# Fitting a minibinder to the loops of a YceI-like protein

The starting design is an 87-residue minibinder that lays four strands against loops of its target, the lipid/polyisoprenoid-binding YceI-like domain-containing protein from Maricaulis. All structures and binding outcomes here are computed, not measured.

Target sequence: MIVRIPLVAAALTAALSATGEAQDIQAPRMMPPPAGEYTLDPAHGSVIVRVDHMGFSGYPIRFTRFDIQLDFNPQAPETMSVTASIDPASLETHYPGEDVDFDAVLTGPQWLDVESFPAIGFVSHSVELTGPDSADVTGTLSMMGFERTITLQVTYNGGYAGMAVYDPQARIGFSATAEFNRSDFGLAYGIPAEGSSFGVADRVTVSIEAELIGPPLEAPPAE

Starting design: VEVWRQPGGDYEQLAIQVESGGVLLVFLEREDGRFVVTDAMALGADDEAELEEALRIFREQREELLREYPEFANVTAEEIRRQYLAQ

Predicted complex (target, then binder):
């Protein structure tokens, strides 16, 4: 993000403070984000995957390198398309022990085998609105040599066409979730036997937070 | 006064940089072939003195601005102040 946080925060605080005691607080009015091509701002994105461990807890795994491209069309949302990719070698667990390099284990041959399968991809097929700010996005997840259909539950969090000088490009935000069974991608190692909770569950949940950058404002000509 | 444009859009912004280091942003929307002020916000110090400095600069430069952008004929310092204070 190129917007300087103190200036933006001060402006928003001043706008909120101007409304008085009994009045609704109103945010500054922003130009609507235009249709066009949007790409992930890597400084404002997260992909967190959770799998159940032993039935006792959901184990979180973060991927720190990923990309998203969106053909954004707010006047016809069902025409939008998205592609995404994740570098599976960017996996981080923050495992606290010194007994094993757990990130290396999970990226190794028994798990993601990133040397053999260096990319995870998603390509959308359809966008179906489920509410004024929500949609189901169905597409193909490619992982570990398999391709499977999954559906993302996506919420549009808003955006703007940019702020001159400080953030002069369009920006929009999304939250998304998905679930799938990792065995559908051949990743069955550690799944508990039937009737047992000993191991790592088949079901995977995914949580995504993303800000996407779109068309820039046209700067004034150089003087 | 700088004009920042959204390509192909009906929305424009003015950036008025003042000598004290602040910037007043003015948000414009096209209405029937002309632009009107829809909002204004300070991106620096929230000081009325900086607002008045920005408005003075706008008044000084408005004639030249309108020669290049006649579609801004409805944009005035008084309307910018009104939108800023309506927050």

Binder strand 1 follows the target's C-terminal tail, with R5 pairing backbones with target E218. On strand 2, Q13 packs against target M31 and A164 and hydrogen-bonds to the backbone of G162 and A164. On strands 3 and 4, binder E29 and D39 meet target R29, and L43 rests on target Y166.

Each new design is compared with its parent, the best design so far.

## Strands 2 and 4

The first design combines P7A, Q13V and T38V, and the predicted effect on binding is unfavorable. In the parent, loop residue P7 touches target E218 and T38 grazes target R29; the variant has no reliable pose. Valine cannot make Q13's side-chain hydrogen bonds, a plausible but unisolated cause.

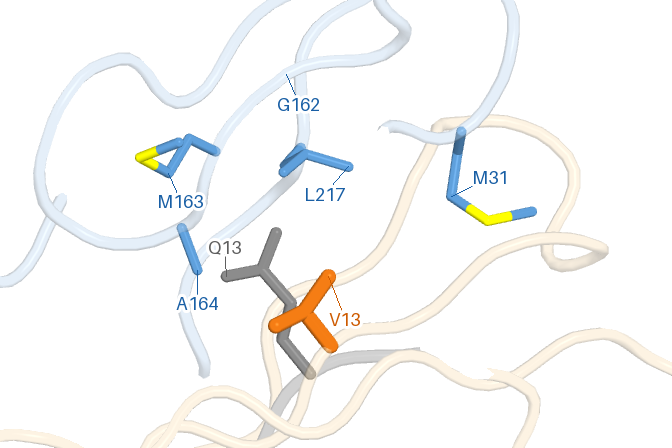
Q13V near target M31, G162, M163, A164 and L217, with the old side chain gray, the new one orange and target residues blue. In every panel, a dashed line is a polar contact in that particular model; some don't hold up in repeat predictions, and the text doesn't count them.

D39N alone leaves predicted affinity about as it is. Aspartate packs on target R29 and bonds to its backbone, whereas asparagine only brushes M30, and binder M41 leaves target P28. These contacts apparently cost little to lose, and the parent stays.

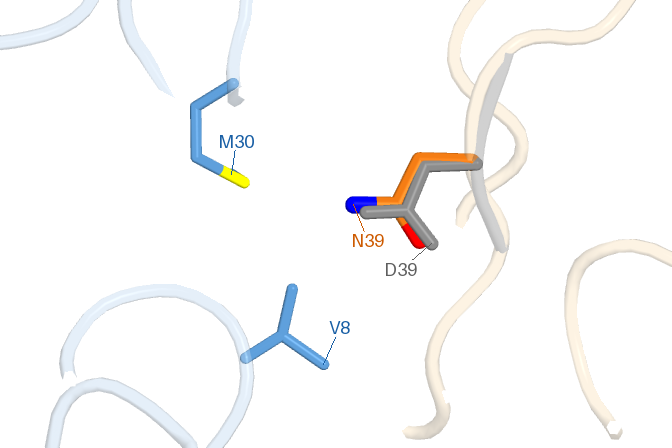
D39N near target V8 and M30, with the old binder laid onto the new pose.

The computed outcome of Q13G is a loss of binding. Glycine removes the side chain that reaches target M31, G162 and A164, and no dependable placement remains. Both the lost contacts and a more flexible strand could contribute.

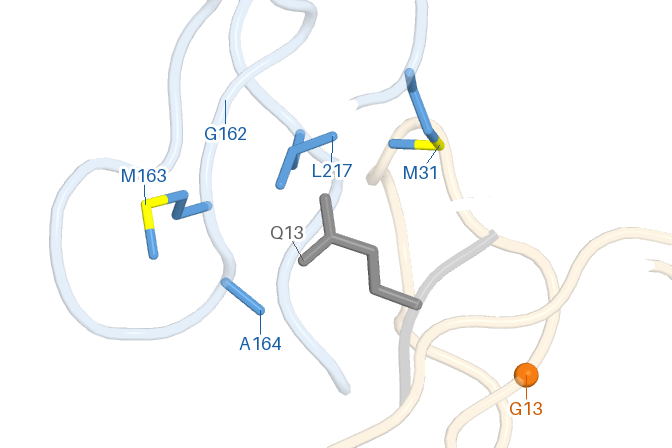
Q13G laid onto the parent's pose, near target M31, G162 and A164.

With E2L, D39S and D46E present, the binder's hold is expected to loosen. In the parent, E2 lies on target P220, D39 meets target R29, and loop residue D46 has no steady partner. The new pose is uncertain, so the loss cannot be traced to any one contact.

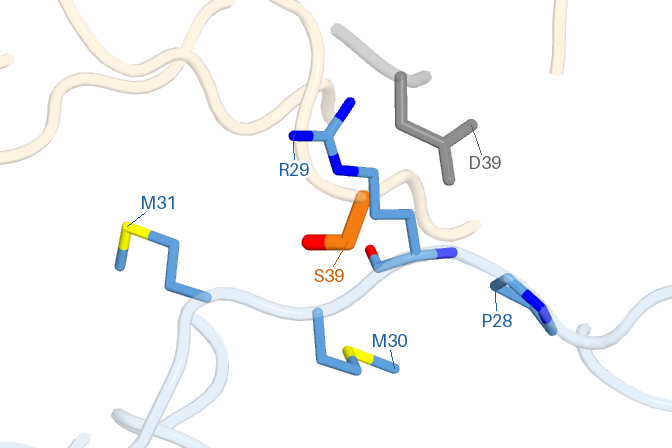
D39S laid onto the parent's pose, beside target P28 through M31.

Predicted binding improves after T38I, D39N and E79I. The pose shifts: where threonine grazed target R29, I38 packs against it and pairs backbones with it. N39 keeps the bond to the R29 backbone and touches target P28, which binder M41 releases.

Helix 2 also engages, with the previously unattached position 79 on target Q23, R82 on target I25, and Q83 bonding to the backbone of target Q26. Since D39N alone is neutral, the gain probably needs at least one of the isoleucines. All three substitutions carry forward.

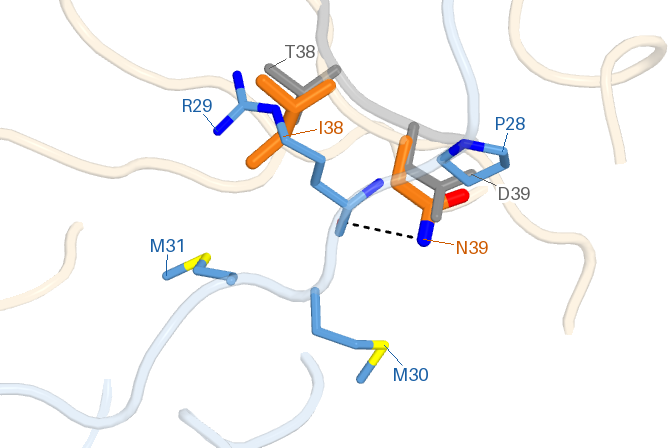
D39N and T38I beside target P28 through M31, with the old binder laid onto the new pose.

## The sheet against target M163 to Y166

For L43V, the computed verdict on binding is strongly unfavorable. Leucine on strand 4 packs on target Y166, and with valine the binder finds no convincing pose. The shorter side chain may fail to reach the ring.

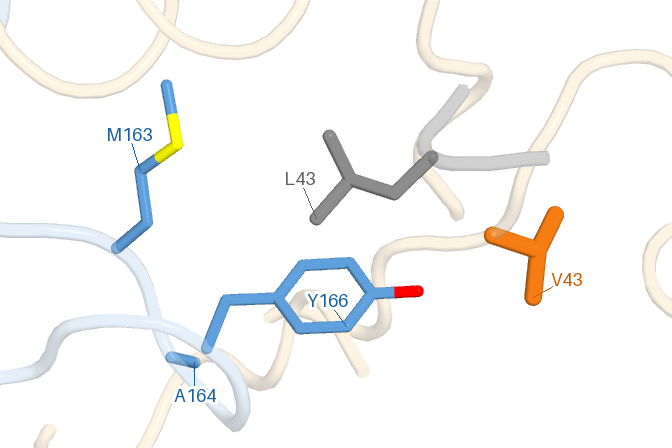
L43V laid onto the parent's pose, near target M163, A164 and Y166.

Q13I, L25F and V36T together sharply weaken predicted affinity. In the parent, Q13 bonds to the target backbone, L25 sits on target M163 and A164, and V36 skims target Q23. The variant cannot be placed reliably; lost hydrogen bonds or crowding by phenylalanine could be responsible.

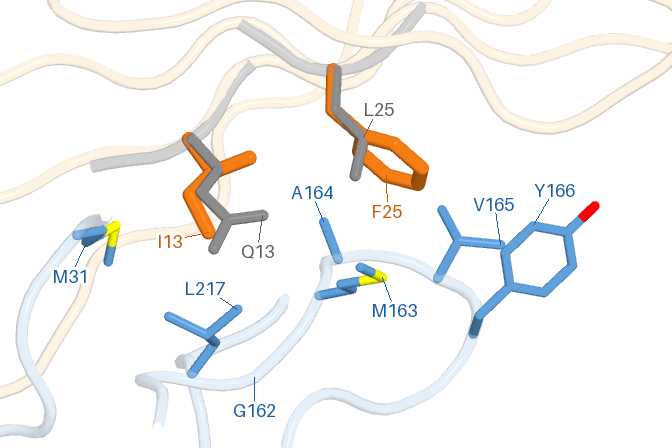
Q13I and L25F laid onto the parent's pose, near target M31 and G162 through Y166.

## Helix 2 and the stretch around target R29

The modelled outcome of Q83F is a gain in binding. This helix position trades its hydrogen bond to target Q26 for packing against Q23, I25 and P28, where an aromatic ring plausibly covers exposed nonpolar surface. Binder Q13 also reaches target L217, and V36 settles on target Q23. This design becomes the parent.

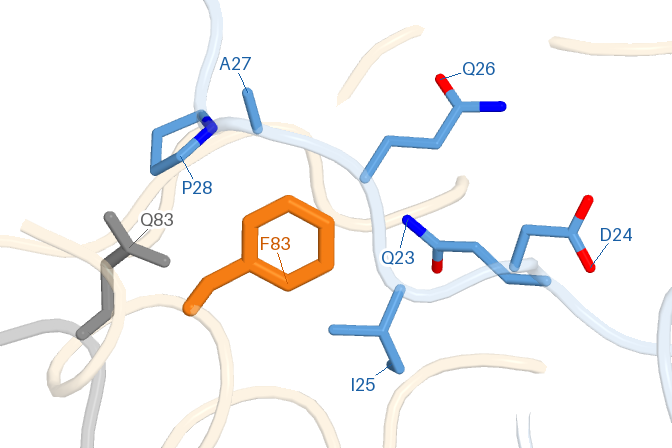
Q83F beside target Q23 through P28.

Given E29R, F83I and L85Y, the hold is predicted to loosen greatly. The parent's E29 forms a salt bridge with target R29, F83 covers the I25 and P28 patch, and L85 makes no lasting contact. No trustworthy pose emerges for the variant. Arginine facing arginine is a likely liability, as is losing the ring.

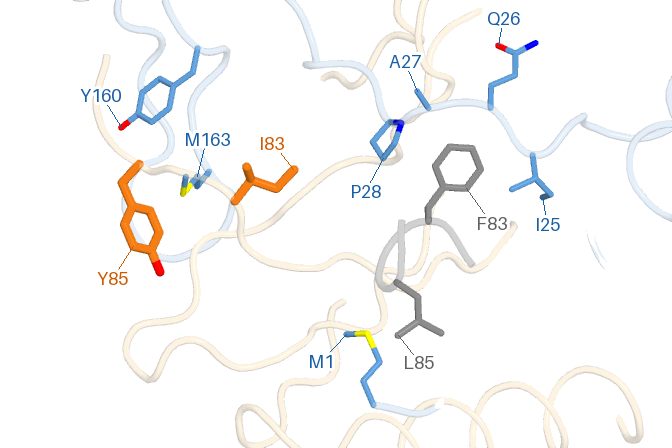
F83I and L85Y laid onto the parent's pose, with target I25 through P28, Y160 and M163.

Computed binding deteriorates badly after Q13V, E29K and L43V. The parent's residues supply bonds to the backbone of target G162 and A164, the salt bridge to R29, and packing on M163 and Y166. The variant's placement is unresolved, and L43V, already harmful alone, may be enough to explain the loss.

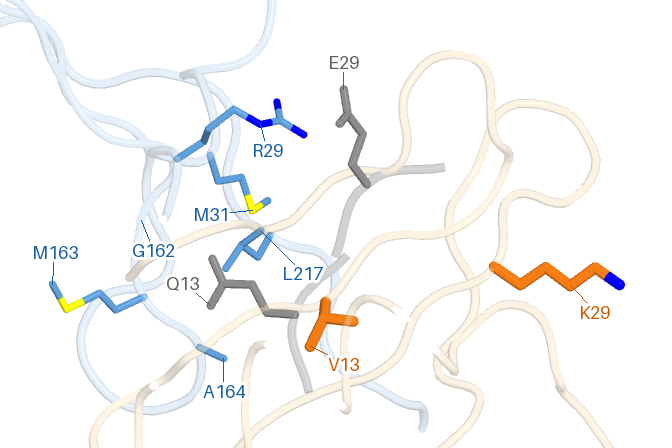
Q13V and E29K laid onto the parent's pose, near target R29, M31, G162 and A164.

For E29D, the predicted effect on binding is strongly unfavorable. Aspartate keeps the salt bridge with target R29, but the pose shifts. Binder Q6 loses target M31 and Q13 loses target L217, while P7 gains target E218. Perhaps the shorter acid preserves the bridge only by displacing the binder, which would make reach matter alongside charge.

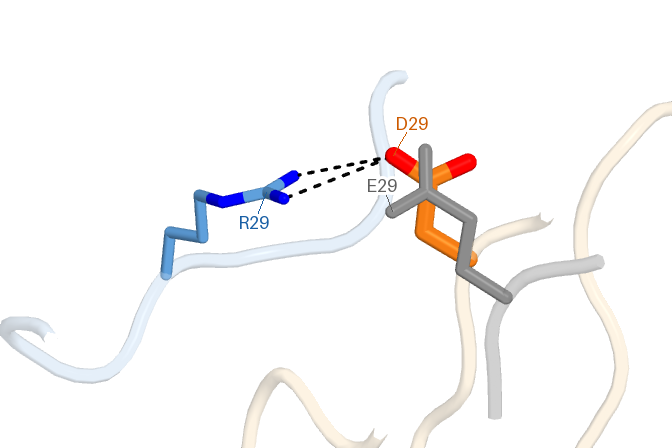
E29D beside target R29.

E12R, I38A and F83I weaken predicted affinity. A38 retains the backbone pairing and packing with target R29, but I83 merely grazes P28, and R12 loses glutamate's faint touch on M31. Binder R5 gains a salt bridge with target E218 and Q87 meets P28, while contacts with target P32, M31 and Q23 drop away. Reduced coverage at position 83 is a reasonable suspect, though it is not isolated.

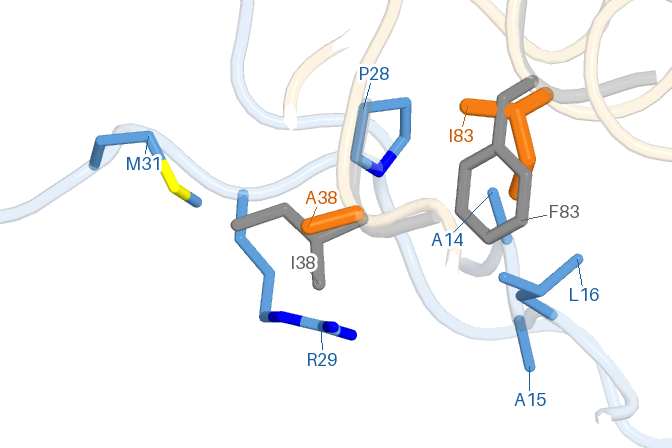
F83I and I38A with target P28, R29 and M31, the old binder laid onto the new pose.

## Strand 2 beside target M31

With E2L, Y11F and L85A, the hold is expected to loosen. L2 still packs on target P220, F11 still covers target M31 and P32, and position 85 remains unengaged. These contacts do not explain the loss, although elsewhere Q13 leaves target L217 and V36 leaves target Q23.

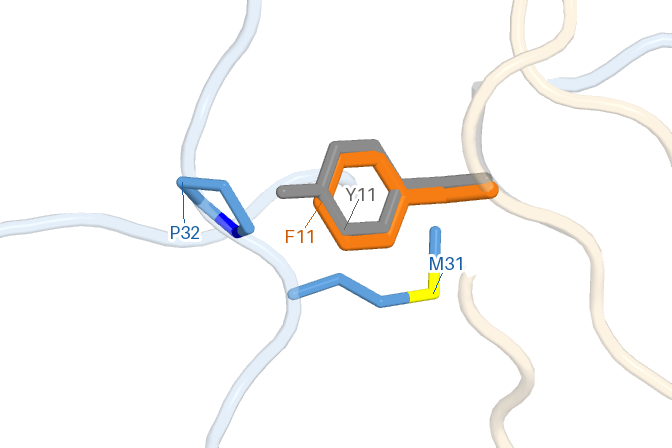
Y11F beside target M31 and P32.

Modelled binding improves after E12A. Both glutamate and alanine only brush target M31, and binder V36 loses its packing on target Q23, so the contacts offer no explanation. E12A carries forward.

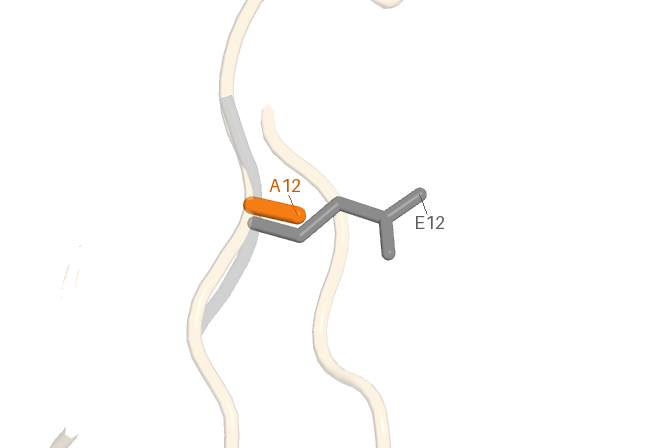
E12A, with no target residue close enough to be drawn.

For Q13W, G21W and N39D, the computed call on binding is strongly unfavorable. In the parent, Q13 bonds to target G162 and A164, the G21 backbone to target Y166, and N39 to target R29. The variant lacks a credible pose. Aspartate and asparagine performed alike at 39 earlier, which points toward the bulky tryptophans.

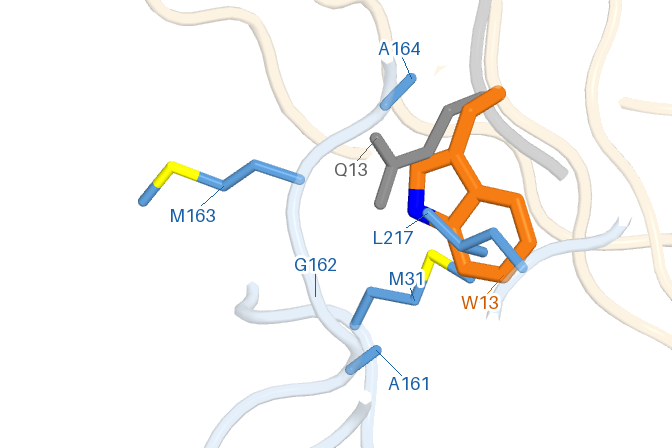
Q13W laid onto the parent's pose, near target M31, A161 through A164 and L217.

Q13M, R82V and F83W greatly weaken predicted affinity. Methionine keeps glutamine's packing partners and adds target M163, but loses the hydrogen bonds. On helix 2, V82 and W83 leave target I25 and touch L12, with W83 also on A27 and P28. Packing may be no replacement for polar bonds at 13, but the helix changes confound that reading.

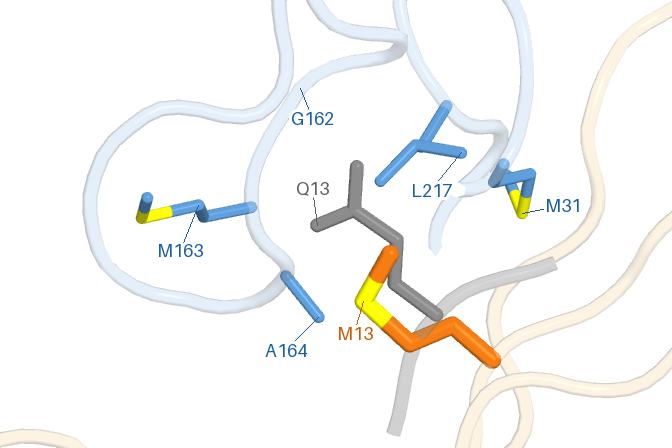
Q13M among target M31, G162, M163, A164 and L217.

## Strands 3 and 4 and the following loop

The predicted outcome of N39Q is no real change in binding. Asparagine's packing on target P28 and bond to R29 give way to light touches on P28, R29 and M30. Binder E31 gains a salt bridge with target R29, which may compensate. The parent keeps N39.

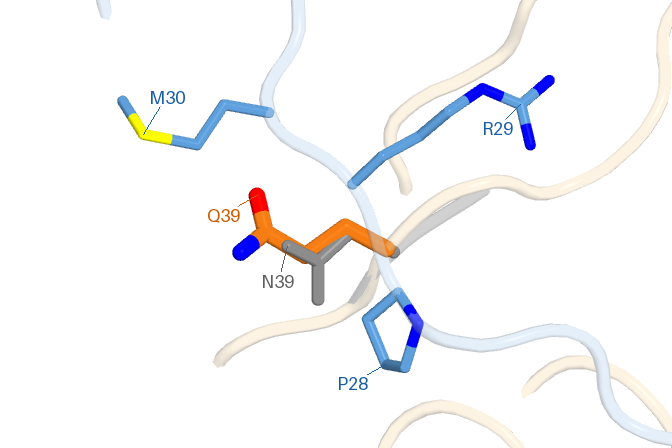
N39Q beside target P28, R29 and M30.

With L25V, G44F and A45M, the hold is predicted to tighten. In the loop, F44 packs on target Y166 where glycine had no steady contact, while position 45 stays unengaged. The smaller V25 keeps target M163, now also touched by binder F27, but both it and Q13 stop packing on A164. The aromatic contact is an appealing explanation, although no design tests it alone. All three substitutions are kept.

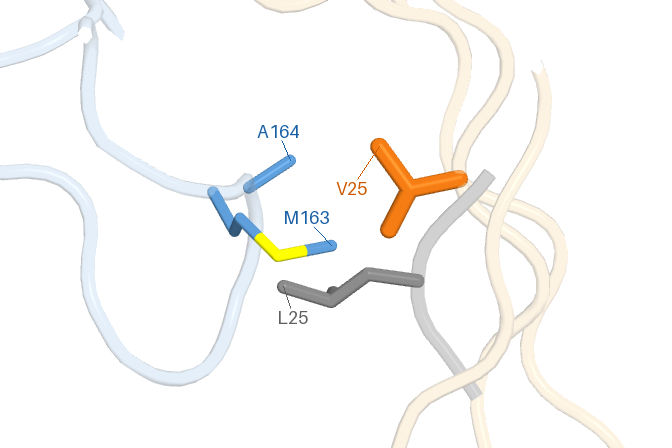
L25V beside target M163 and A164.

## What the target wants

That last design is the best overall, with far better predicted binding than the start and a confidently modelled interface. It carries E12A, L25V, T38I, D39N, G44F, A45M, E79I and Q83F.

Final design: VEVWRQPGGDYAQLAIQVESGGVLVVFLEREDGRFVVINAMALFMDDEAELEEALRIFREQREELLREYPEFANVTAEIIRRFYLAQ

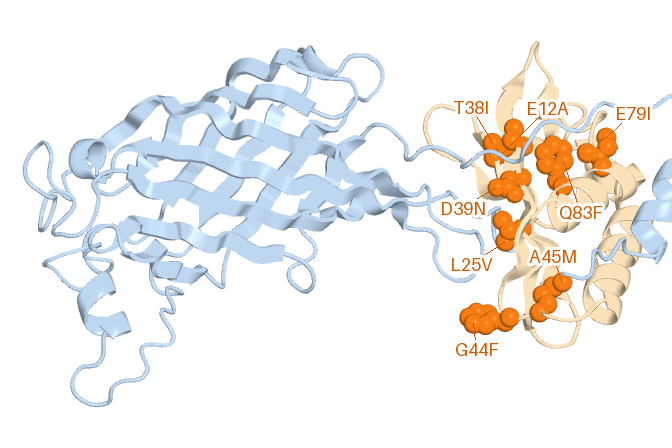
The final complex, with the target pale blue, the binder pale orange and side chains that differ from the start as orange spheres.

The predictions favor a binder that combines well-placed polar groups with nonpolar cover for the target's loops. Single substitutions support glutamine at 13 for the backbone of target G162 and A164, glutamate at 29 for target R29, leucine at 43 for target M163 and Y166, and phenylalanine at 83 for target I25 and P28. Alanine is favored at 12 for reasons the contacts leave open.

Binder I38 against target R29, I79 against Q23, V25 against M163 and F44 against Y166 are supported only in combination. Binder W4 and the R5 backbone engage the target's tail in both the starting and final designs, but are never varied. Position 39 is more forgiving, accepting aspartate, asparagine or glutamine in the settings where they are compared singly.

The predictions argue against replacing Q13, shortening E29 or L43, and, less directly, putting a positive charge at 29 or exchanging F83 for isoleucine or tryptophan. Against this target, even a substitution that preserves charge or hydrophobicity can cost much predicted affinity when it shortens a side chain's reach.